Researcher: How does a nanobody grip a surface with so few large side chains to hold? The site on this Roadblock/LAMTOR2 domain-containing protein from Demequina combines a helical face rich in alanine and glycine with acidic loops and short stretches of strand.

The target sequence is: MIARDRCAAFARELHEHPGVHRVIFAGADGLAHYDDARLEDRERGAAAAATLAGVAGLVAQSLGLDETEGSVIYGTSRQVITRAVSDDLLLVVLADAGEPGNGVYREVRRVSRAIADEGLTF

The starting nanobody is: QVQLVESGGGLVRPGGSLRLSCAASGSTFSLTNVGWYRQAPGKQRELVARIIGAILINYADSVKGRFTISRDNAKNAVYLQMNSLKPEDTAVYYCNALKGLRTIQDYWGQGTQVTVSS

Here is the predicted structure of the unmutated complex.
């Protein structure tokens, strides 16, 4: 289990990118380990993200993928970038819309790898 | 390794009800992405219902309004309540769970027989 202080540190690092609006660390069970939204806005974020990851897993299995690294929802003004940092922990970033592979996506990938290298078990 | 165990199958008359249970034996493995499938003799296995996370529930058209999938987090169990059973519901019912956000592990139970007959 990654410590909340470490989640906060990684979230601050991601927020250095001006297009990042919200960072969630969600357990596979749908419980938030960290969510930097205002309290009134936190109602379903981690649960929804974990549900999305579950659907992505079903799709991946059905189409012959044995592994998945994450998912992206592309909206017209914003996007939701998800990355599995372990089998039990999901990094979720709400960011301004952009082309795939722009700086925000690269930073989320870099941070997710740093978490994996640092956090060995969950 | 996690083992899925189905229970609650049996013989019922048309119009009857059964409740199937799926539990993970000897594990704290959370049942958050679980589906019920069925296979009648000579037919392909088909999805009956799936529950994913706290939010998503999907049913096959042939069982909508008659079957209900639910999860009890305290018991770490998933249920399939089957009402208004028809002879066409006769099959072996299997529980399937997917685990892992990166490495996707696919678990199946051994199955429980449901027979709907006069």
């Amino acid at each position: 289990m990654i410590a909340r202080d470490r989640c906060a540190a990684f979230a601050r690092e991601l927020h250095e990118h001006p297009g990042v609006h919200r960072v969630i660390f969600a357990g596979a069970d749908g419980l938030a380990h960290y969510d930097d939204a205002r309290l009134e806005d936190r109602e379903r974020g981690a649960a929804a993200a974990a549900t999305l990851a579950g659907v992505a897993g079903l799709v991946a299995q059905s189409l012959g993928l044995d592994e998945t690294e994450g998912s992206v929802i592309y909206g017209t003004s914003r996007q939701v970038i998800t990355r599995a940092v372990s089998d039990d922990l999901l990094l979720v970033v709400l960011a301004d819309a952009g082309e795939p592979g722009n700086g925000v996506y690269r930073e989320v990938r870099r941070v997710s790898r740093a978490i994996a290298d640092e956090g060995l078990t969950f | 390794q996690v083992q899925l165990v189905e229970s609650g199958g049996g013989l019922v008359r048309p119009g009857g009800s059964l409740r199937l249970s799926c539990a993970a034996s000897g594990s704290t493995f959370s049942l958050t992405n679980v589906g019920w499938y069925r296979q009648a003799p000579g037919k392909q296995r088909e999805l009956v219902a799936r529950i994913i996370g706290a939010i998503l529930i999907n049913y096959a058209d042939s069982v909508k309004g008659r079957f209900t999938i639910s999860r009890d987090n305290a018991k770490n169990a998933v249920y399939l309540q089957m009402n208004s059973l028809k002879p066409e519901d006769t099959a072996v019912y299997y529980c399937n769970a997917l685990k892992g956000l990166r490495t996707i592990q696919d678990y199946w139970g051994q199955g429980t027989q449901v027979t709907v007959s006069s």

Modeller: Every structure and outcome here is computed, with no assay behind it. Numbering is sequential along each chain, without an antibody scheme. Changed residues always belong to the binder, and the residues they touch to the target. Each step is compared with the template, the best design so far.

Researcher: The first step is K99→R and R102→K in CDR3. K99 has no steady contact, while R102 lies against target A84 and S86, its backbone hydrogen-bonding to T68 and D87.

Modeller: Predicted binding is unchanged, so the template stays. R99 forms a salt bridge with target D88, to no evident benefit. K102 keeps arginine's contacts, probably because both offer a backbone and a long aliphatic stem.

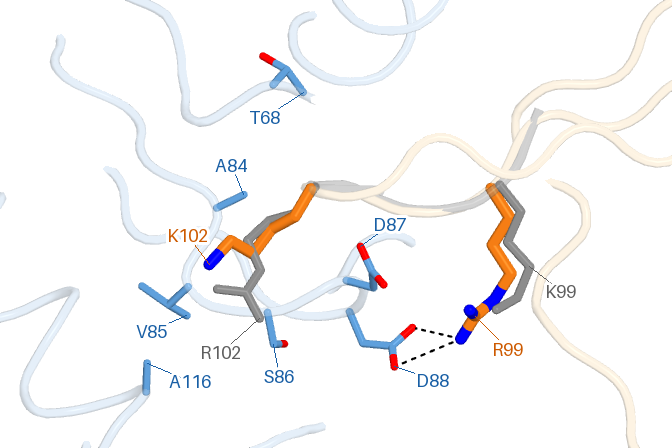
R102→K and K99→R near target T68, S86, D87 and D88, with old side chains gray, new ones orange and target residues blue. In every panel, a dashed line is a polar contact in that particular model; the text goes by what most predictions agree on, which may be fewer bonds.

Researcher: What about T32→H in CDR1, with T103→E and I104→Y? T32 grazes target A28 and D29. T103 hydrogen-bonds to D87 through its backbone, and I104 covers G57 and pairs backbones with D66.

Modeller: They are predicted to weaken binding and leave no reliable pose. Glutamate may be repelled by the acidic loops, though any of the three could be responsible.

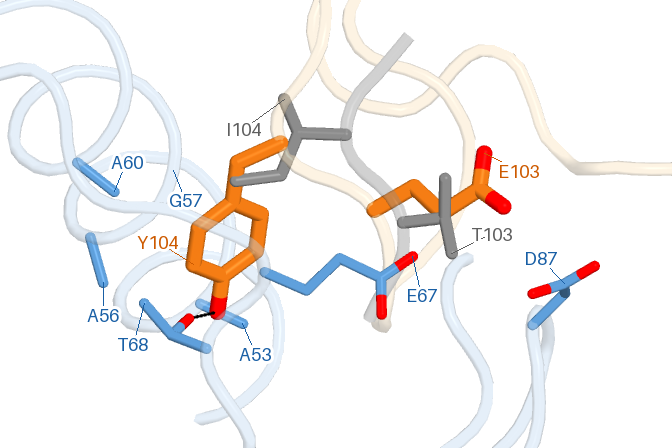
I104→Y and T103→E near target G57, E67 and D87.

Researcher: Next come G53→R and A54→S in CDR2, plus L98→V. The first two positions only brush target T51, and L98 rests on L58.

Modeller: Predicted binding is greatly reduced, and the placement is uncertain. Arginine may not fit where glycine sat beside the helix, but that change isn't isolated.

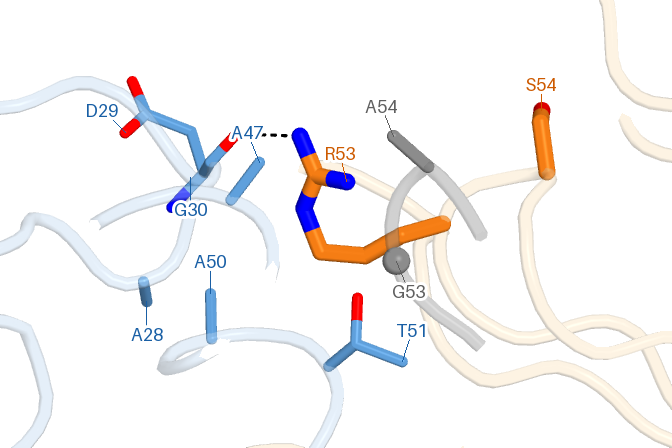
G53→R and A54→S near target D29, A47 and T51.

Researcher: And L101→H with D106→G? L101 nestles among target A28, D87, D88, L89 and L90, and shares a backbone hydrogen bond with D87. D106 hydrogen-bonds to Q61.

Modeller: Predicted binding is reduced, with no dependable pose. Polar histidine may suit that partly hydrophobic niche poorly, and glycine cannot supply aspartate's side-chain bond.

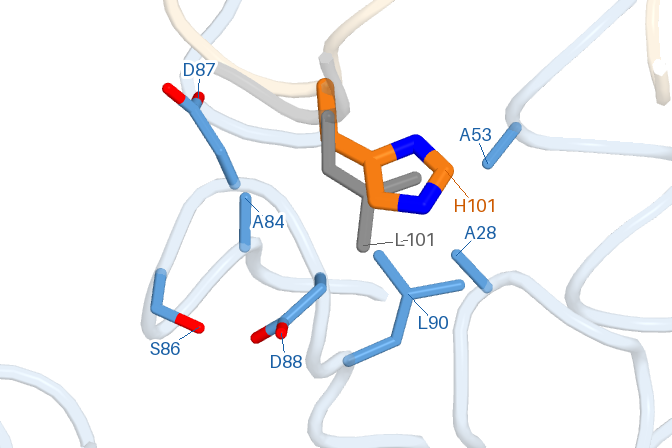
L101→H among target A28, D87 and L90.

Researcher: Suppose I104→H comes with D106→Y, replacing the residues that meet target G57, D66 and Q61.

Modeller: Predicted binding is about the same, and neither is kept. H104 touches target G57, A60, E67 and T68, hydrogen-bonding to T68, while Y106 leans on Q61. These contacts may simply offset the lost bonds to D66 and Q61.

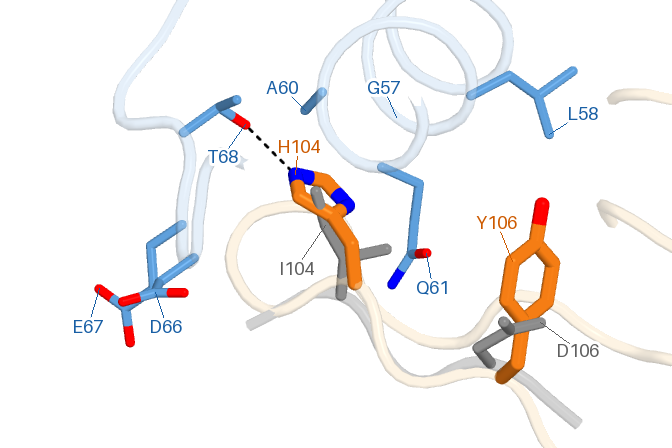
I104→H and D106→Y near target A60, Q61 and T68.

Researcher: How do I52→N and R102→L fare? I52 covers target T51, G54 and V55, and R102 lies along A84 and S86.

Modeller: They are predicted to weaken binding sharply, and no pose is trustworthy. Asparagine puts a polar group on a largely nonpolar patch, while leucine removes a positive charge near acidic residues. Either could matter.

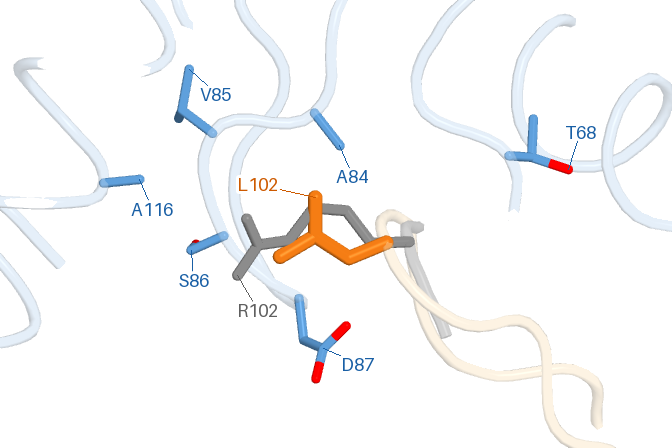
R102→L near target T68, A84 and S86.

Researcher: Now take R50→T, L101→V and I104→F. R50, in CDR2, touches target L58, L101 fills the niche by L89 and L90, and I104 sits over G57.

Modeller: Predicted binding is reduced, without a settled pose. Valine may be too short for the niche, which would mean hydrophobicity alone isn't enough, but the other changes cloud that reading.

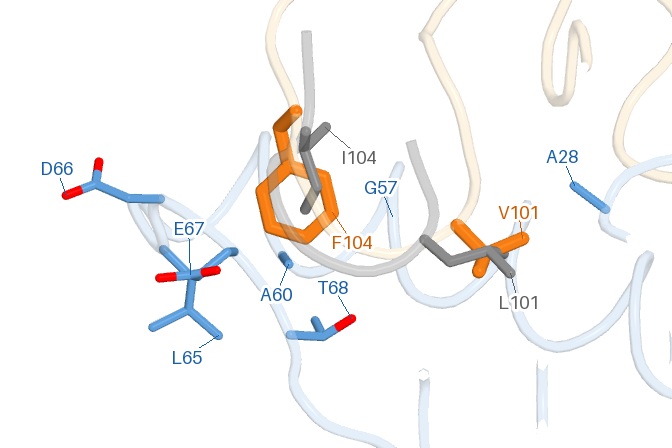
L101→V and I104→F near target A28, G57 and D66.

Researcher: What of R50→V and T103→N, at the contacts with target L58 and D87?

Modeller: This pair is predicted to weaken binding, and the pose is again doubtful. Valine may not reach L58. Asparagine could in principle keep the backbone bond to D87, so the cause stays unclear.

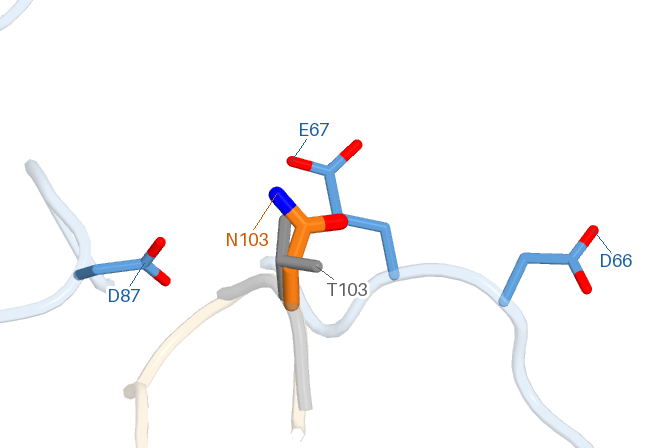
T103→N near target D66, E67 and D87.

Researcher: Consider I55→R and L56→Q in CDR2, with L101→D. I55 lies against target R44, A48 and T51, L56 skims T51 and V55, and L101 occupies its niche.

Modeller: Predicted binding is severely reduced, with no credible pose. Three hydrophobic side chains turn polar, and like charges may repel: R55 near target R44, and D101 near target D87 and D88.

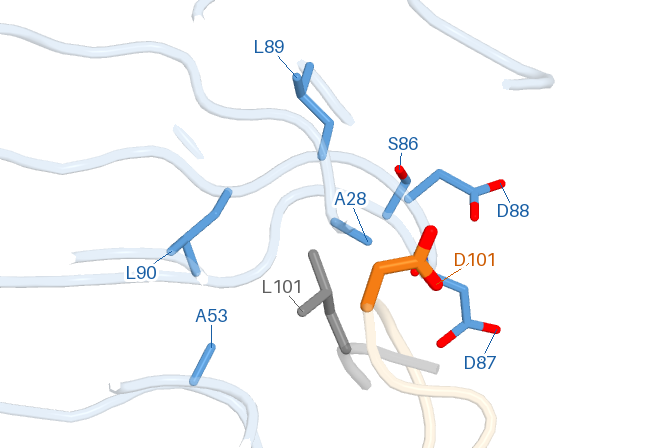
L101→D, laid onto the earlier design's pose, among target D87, D88 and L90.

Researcher: Then L31→I, I55→L and R102→K? L31, in CDR1, has no steady partner. I55 meets target R44, A48 and T51, and R102 meets T68, A84, S86 and D87.

Modeller: Predicted binding is improved, and all three enter the template. L55 touches target A47, A48 and T51 and gains a backbone hydrogen bond to T51. K102 adds packing against D87, I31 grazes A28, and binder S30 now hydrogen-bonds to target D88. Leucine's shape may fit the helix better, though the credit is shared.

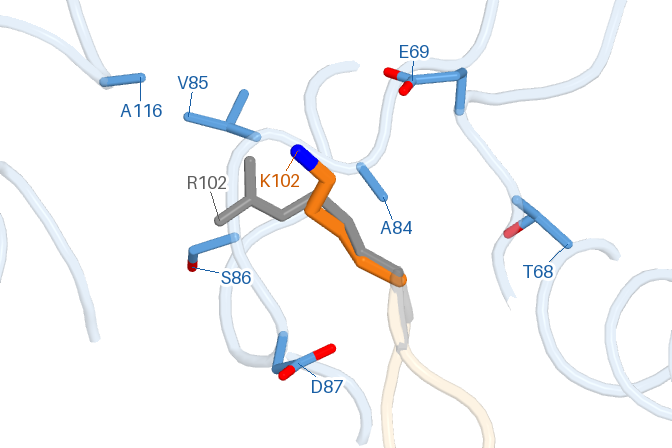
R102→K near target T68, S86 and D87.

Researcher: What follows from I31→L and L98→A? I31 hardly reaches target A28, while L98 now touches L58 and Q61.

Modeller: Predicted binding holds level, so the template stands. Neither new residue has a steady contact, and binder R50 leaves target L58, while binder I104 picks up Q61. Leucine at 98 appears dispensable here.

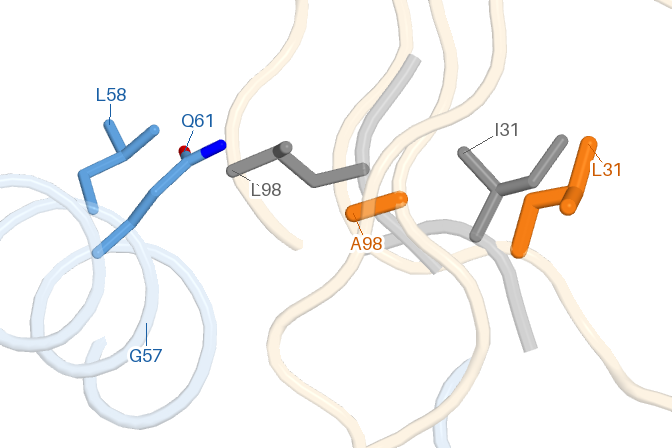
L98→A and I31→L, with target G57, L58 and Q61.

Researcher: Next are T32→R and L55→I. T32 brushes target A28 and G54, and L55 holds A47, A48 and T51.

Modeller: Together they are predicted to weaken binding. R32 hydrogen-bonds to the backbone of target A28 and D29, but I55 retains only A48, and binder S30 and N33 lose contacts. Isoleucine branches close to the backbone and may sit less well here, or arginine may displace its neighbours.

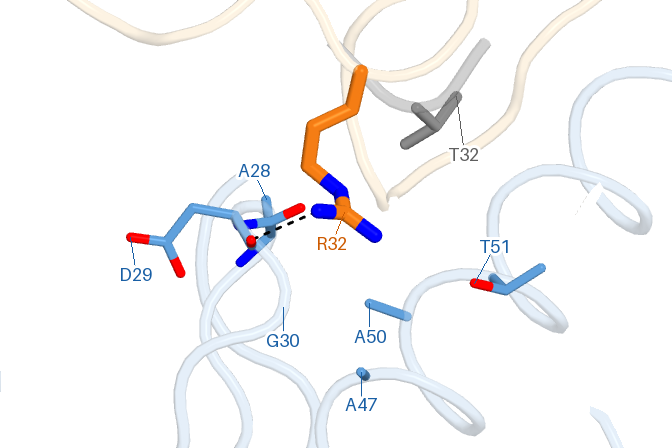
T32→R near target A28, D29 and G30, with the old binder laid onto the new pose.

Researcher: And N33→D, L101→W and T103→S? N33, in CDR1, touches target L58 and hydrogen-bonds to the backbone of G54. L101 fills its niche, and T103 bonds to D87.

Modeller: Predicted binding is much reduced, and no pose is convincing. Tryptophan may overfill the niche, and aspartate lacks asparagine's hydrogen-bond donor. Their effects can't be separated.

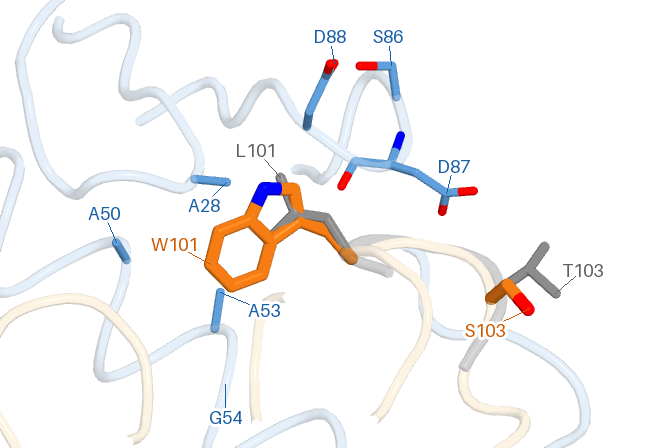
L101→W and T103→S near target A28, G54 and D87.

Researcher: How about T28→G in CDR1 and G100→V in CDR3? Binder T28 has no steady contact, and G100 only skims target D87.

Modeller: They are predicted to strengthen binding, and both join the template. V100 settles against target A53 and G57, with a backbone hydrogen bond to T68, and binder I104 gains A60, Q61 and L65. Binder G28 makes no steady contact, so valine filling space over small helix residues is the likelier explanation, though it isn't isolated.

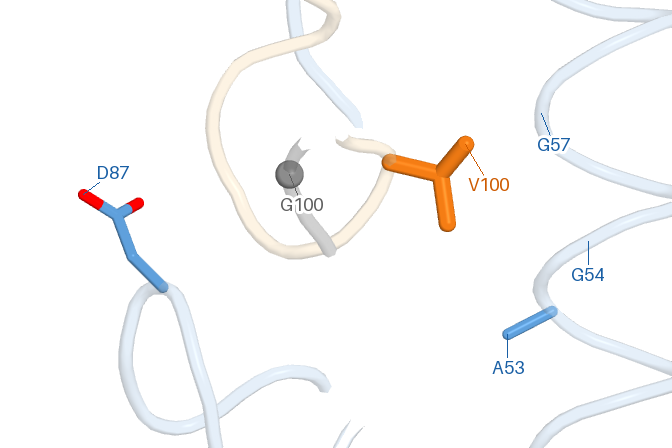
G100→V near target A53, G54 and G57.

Researcher: Now L55→M and L98→M. L55 lies on target A47, A48 and T51, and L98 on L58.

Modeller: Predicted binding is greatly improved, and both are carried forward. M55 keeps leucine's contacts, while M98 spans target G57, L58 and Q61. Binder V100 adds target G54, and binder T32 hydrogen-bonds to the backbone of target A28. Flexible methionine may mould to this shallow face. Since alanine was tolerated at 98, any gain there probably reflects added reach.

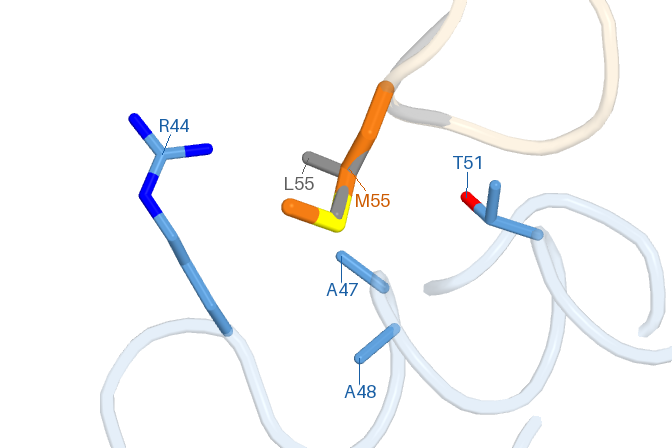
L55→M near target A47, A48 and T51.

Researcher: What happens with F29→N in CDR1, I52→Y and K102→I? F29 grazes target A28 and D88, I52 covers G54, V55 and L58, and K102 meets T68, A84, S86 and D87.

Modeller: Predicted binding is reduced. N29 stays peripheral, Y52 loses target G54, and I102 keeps the backbone bond to T68 but no longer packs against D87. Binder M98 also leaves target L58. Tyrosine's bulk or the missing positive charge may be the cost.

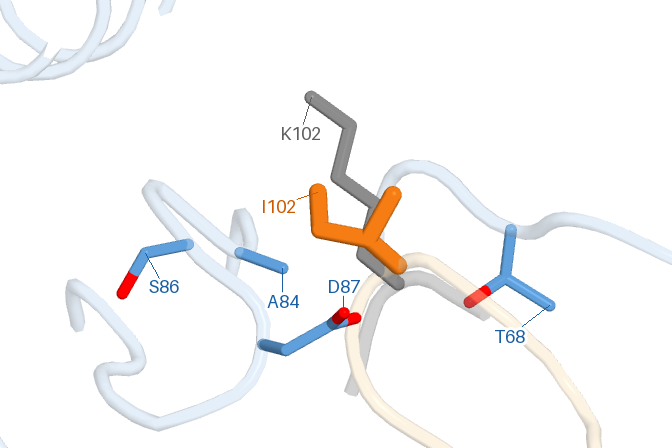
K102→I near target T68, A84, S86 and D87.

Researcher: And V100→P with K102→R? V100 covers target A53, G54 and G57, while K102 lies along A84, S86 and D87.

Modeller: They are predicted to weaken binding. P100 bonds to target T68 through its backbone but loses the helix contacts. R102 hydrogen-bonds to the backbone of V85 and gives up A84 and D87. Arginine and lysine looked interchangeable earlier, so losing valine is the likelier cause.

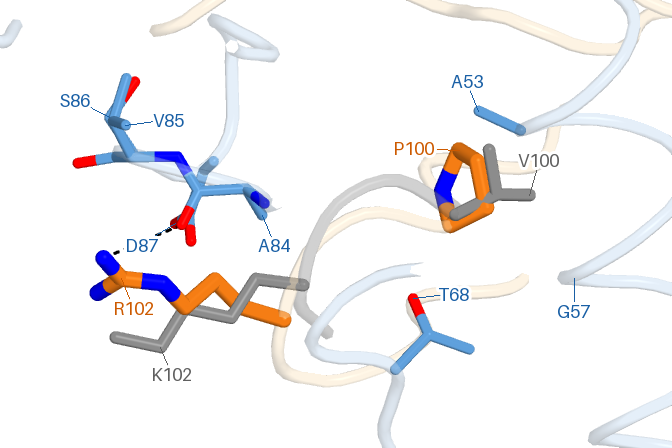
K102→R and V100→P near target A53, G57, V85 and S86.

Researcher: Which design is best overall?

Modeller: The template with both methionines. It differs from the start by T28→G, L31→I, I55→M, L98→M, G100→V and R102→K, and has a confidently modelled interface and greatly improved predicted binding.

Its sequence is: QVQLVESGGGLVRPGGSLRLSCAASGSGFSITNVGWYRQAPGKQRELVARIIGAMLINYADSVKGRFTISRDNAKNAVYLQMNSLKPEDTAVYYCNAMKVLKTIQDYWGQGTQVTVSS

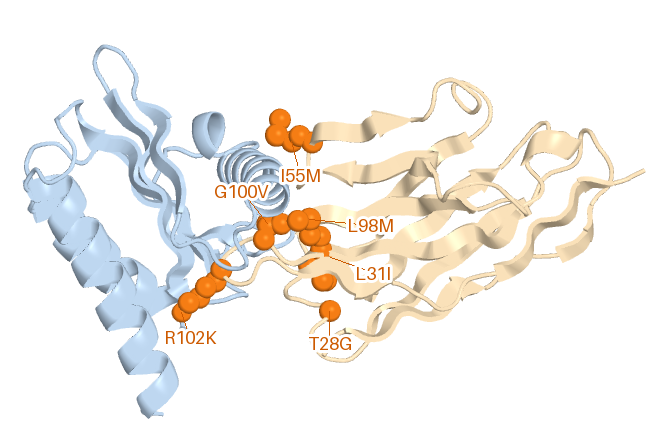
The final complex, with the target pale blue, the binder pale orange and side chains that differ from the start as orange spheres.

Researcher: So what does this target want from a binder?

Modeller: The predictions favor nonpolar side chains fitted to the helical face: methionine at binder position 55 over target A47, A48 and T51, isoleucine at 52 over G54, V55 and L58, methionine at 98 over G57, L58 and Q61, and valine at 100 over A53, G54 and G57. They also favor keeping binder L101 in the niche by target L89 and L90.

Polar contacts complete the modelled grip. Binder N33 bonds to target G54, and binder 102 to 104 make backbone bonds to target T68, D87 and D66. A long basic residue suits 102 and threonine suits 103, while 104 and 106 allow some variation.

The predictions disfavor polar, smaller or bulkier replacements at 101, polar or aromatic ones at 52, arginine at 55, proline at 100, shortening R50 and adding acids near the acidic loops. These changes all came in combinations, so each warning is provisional.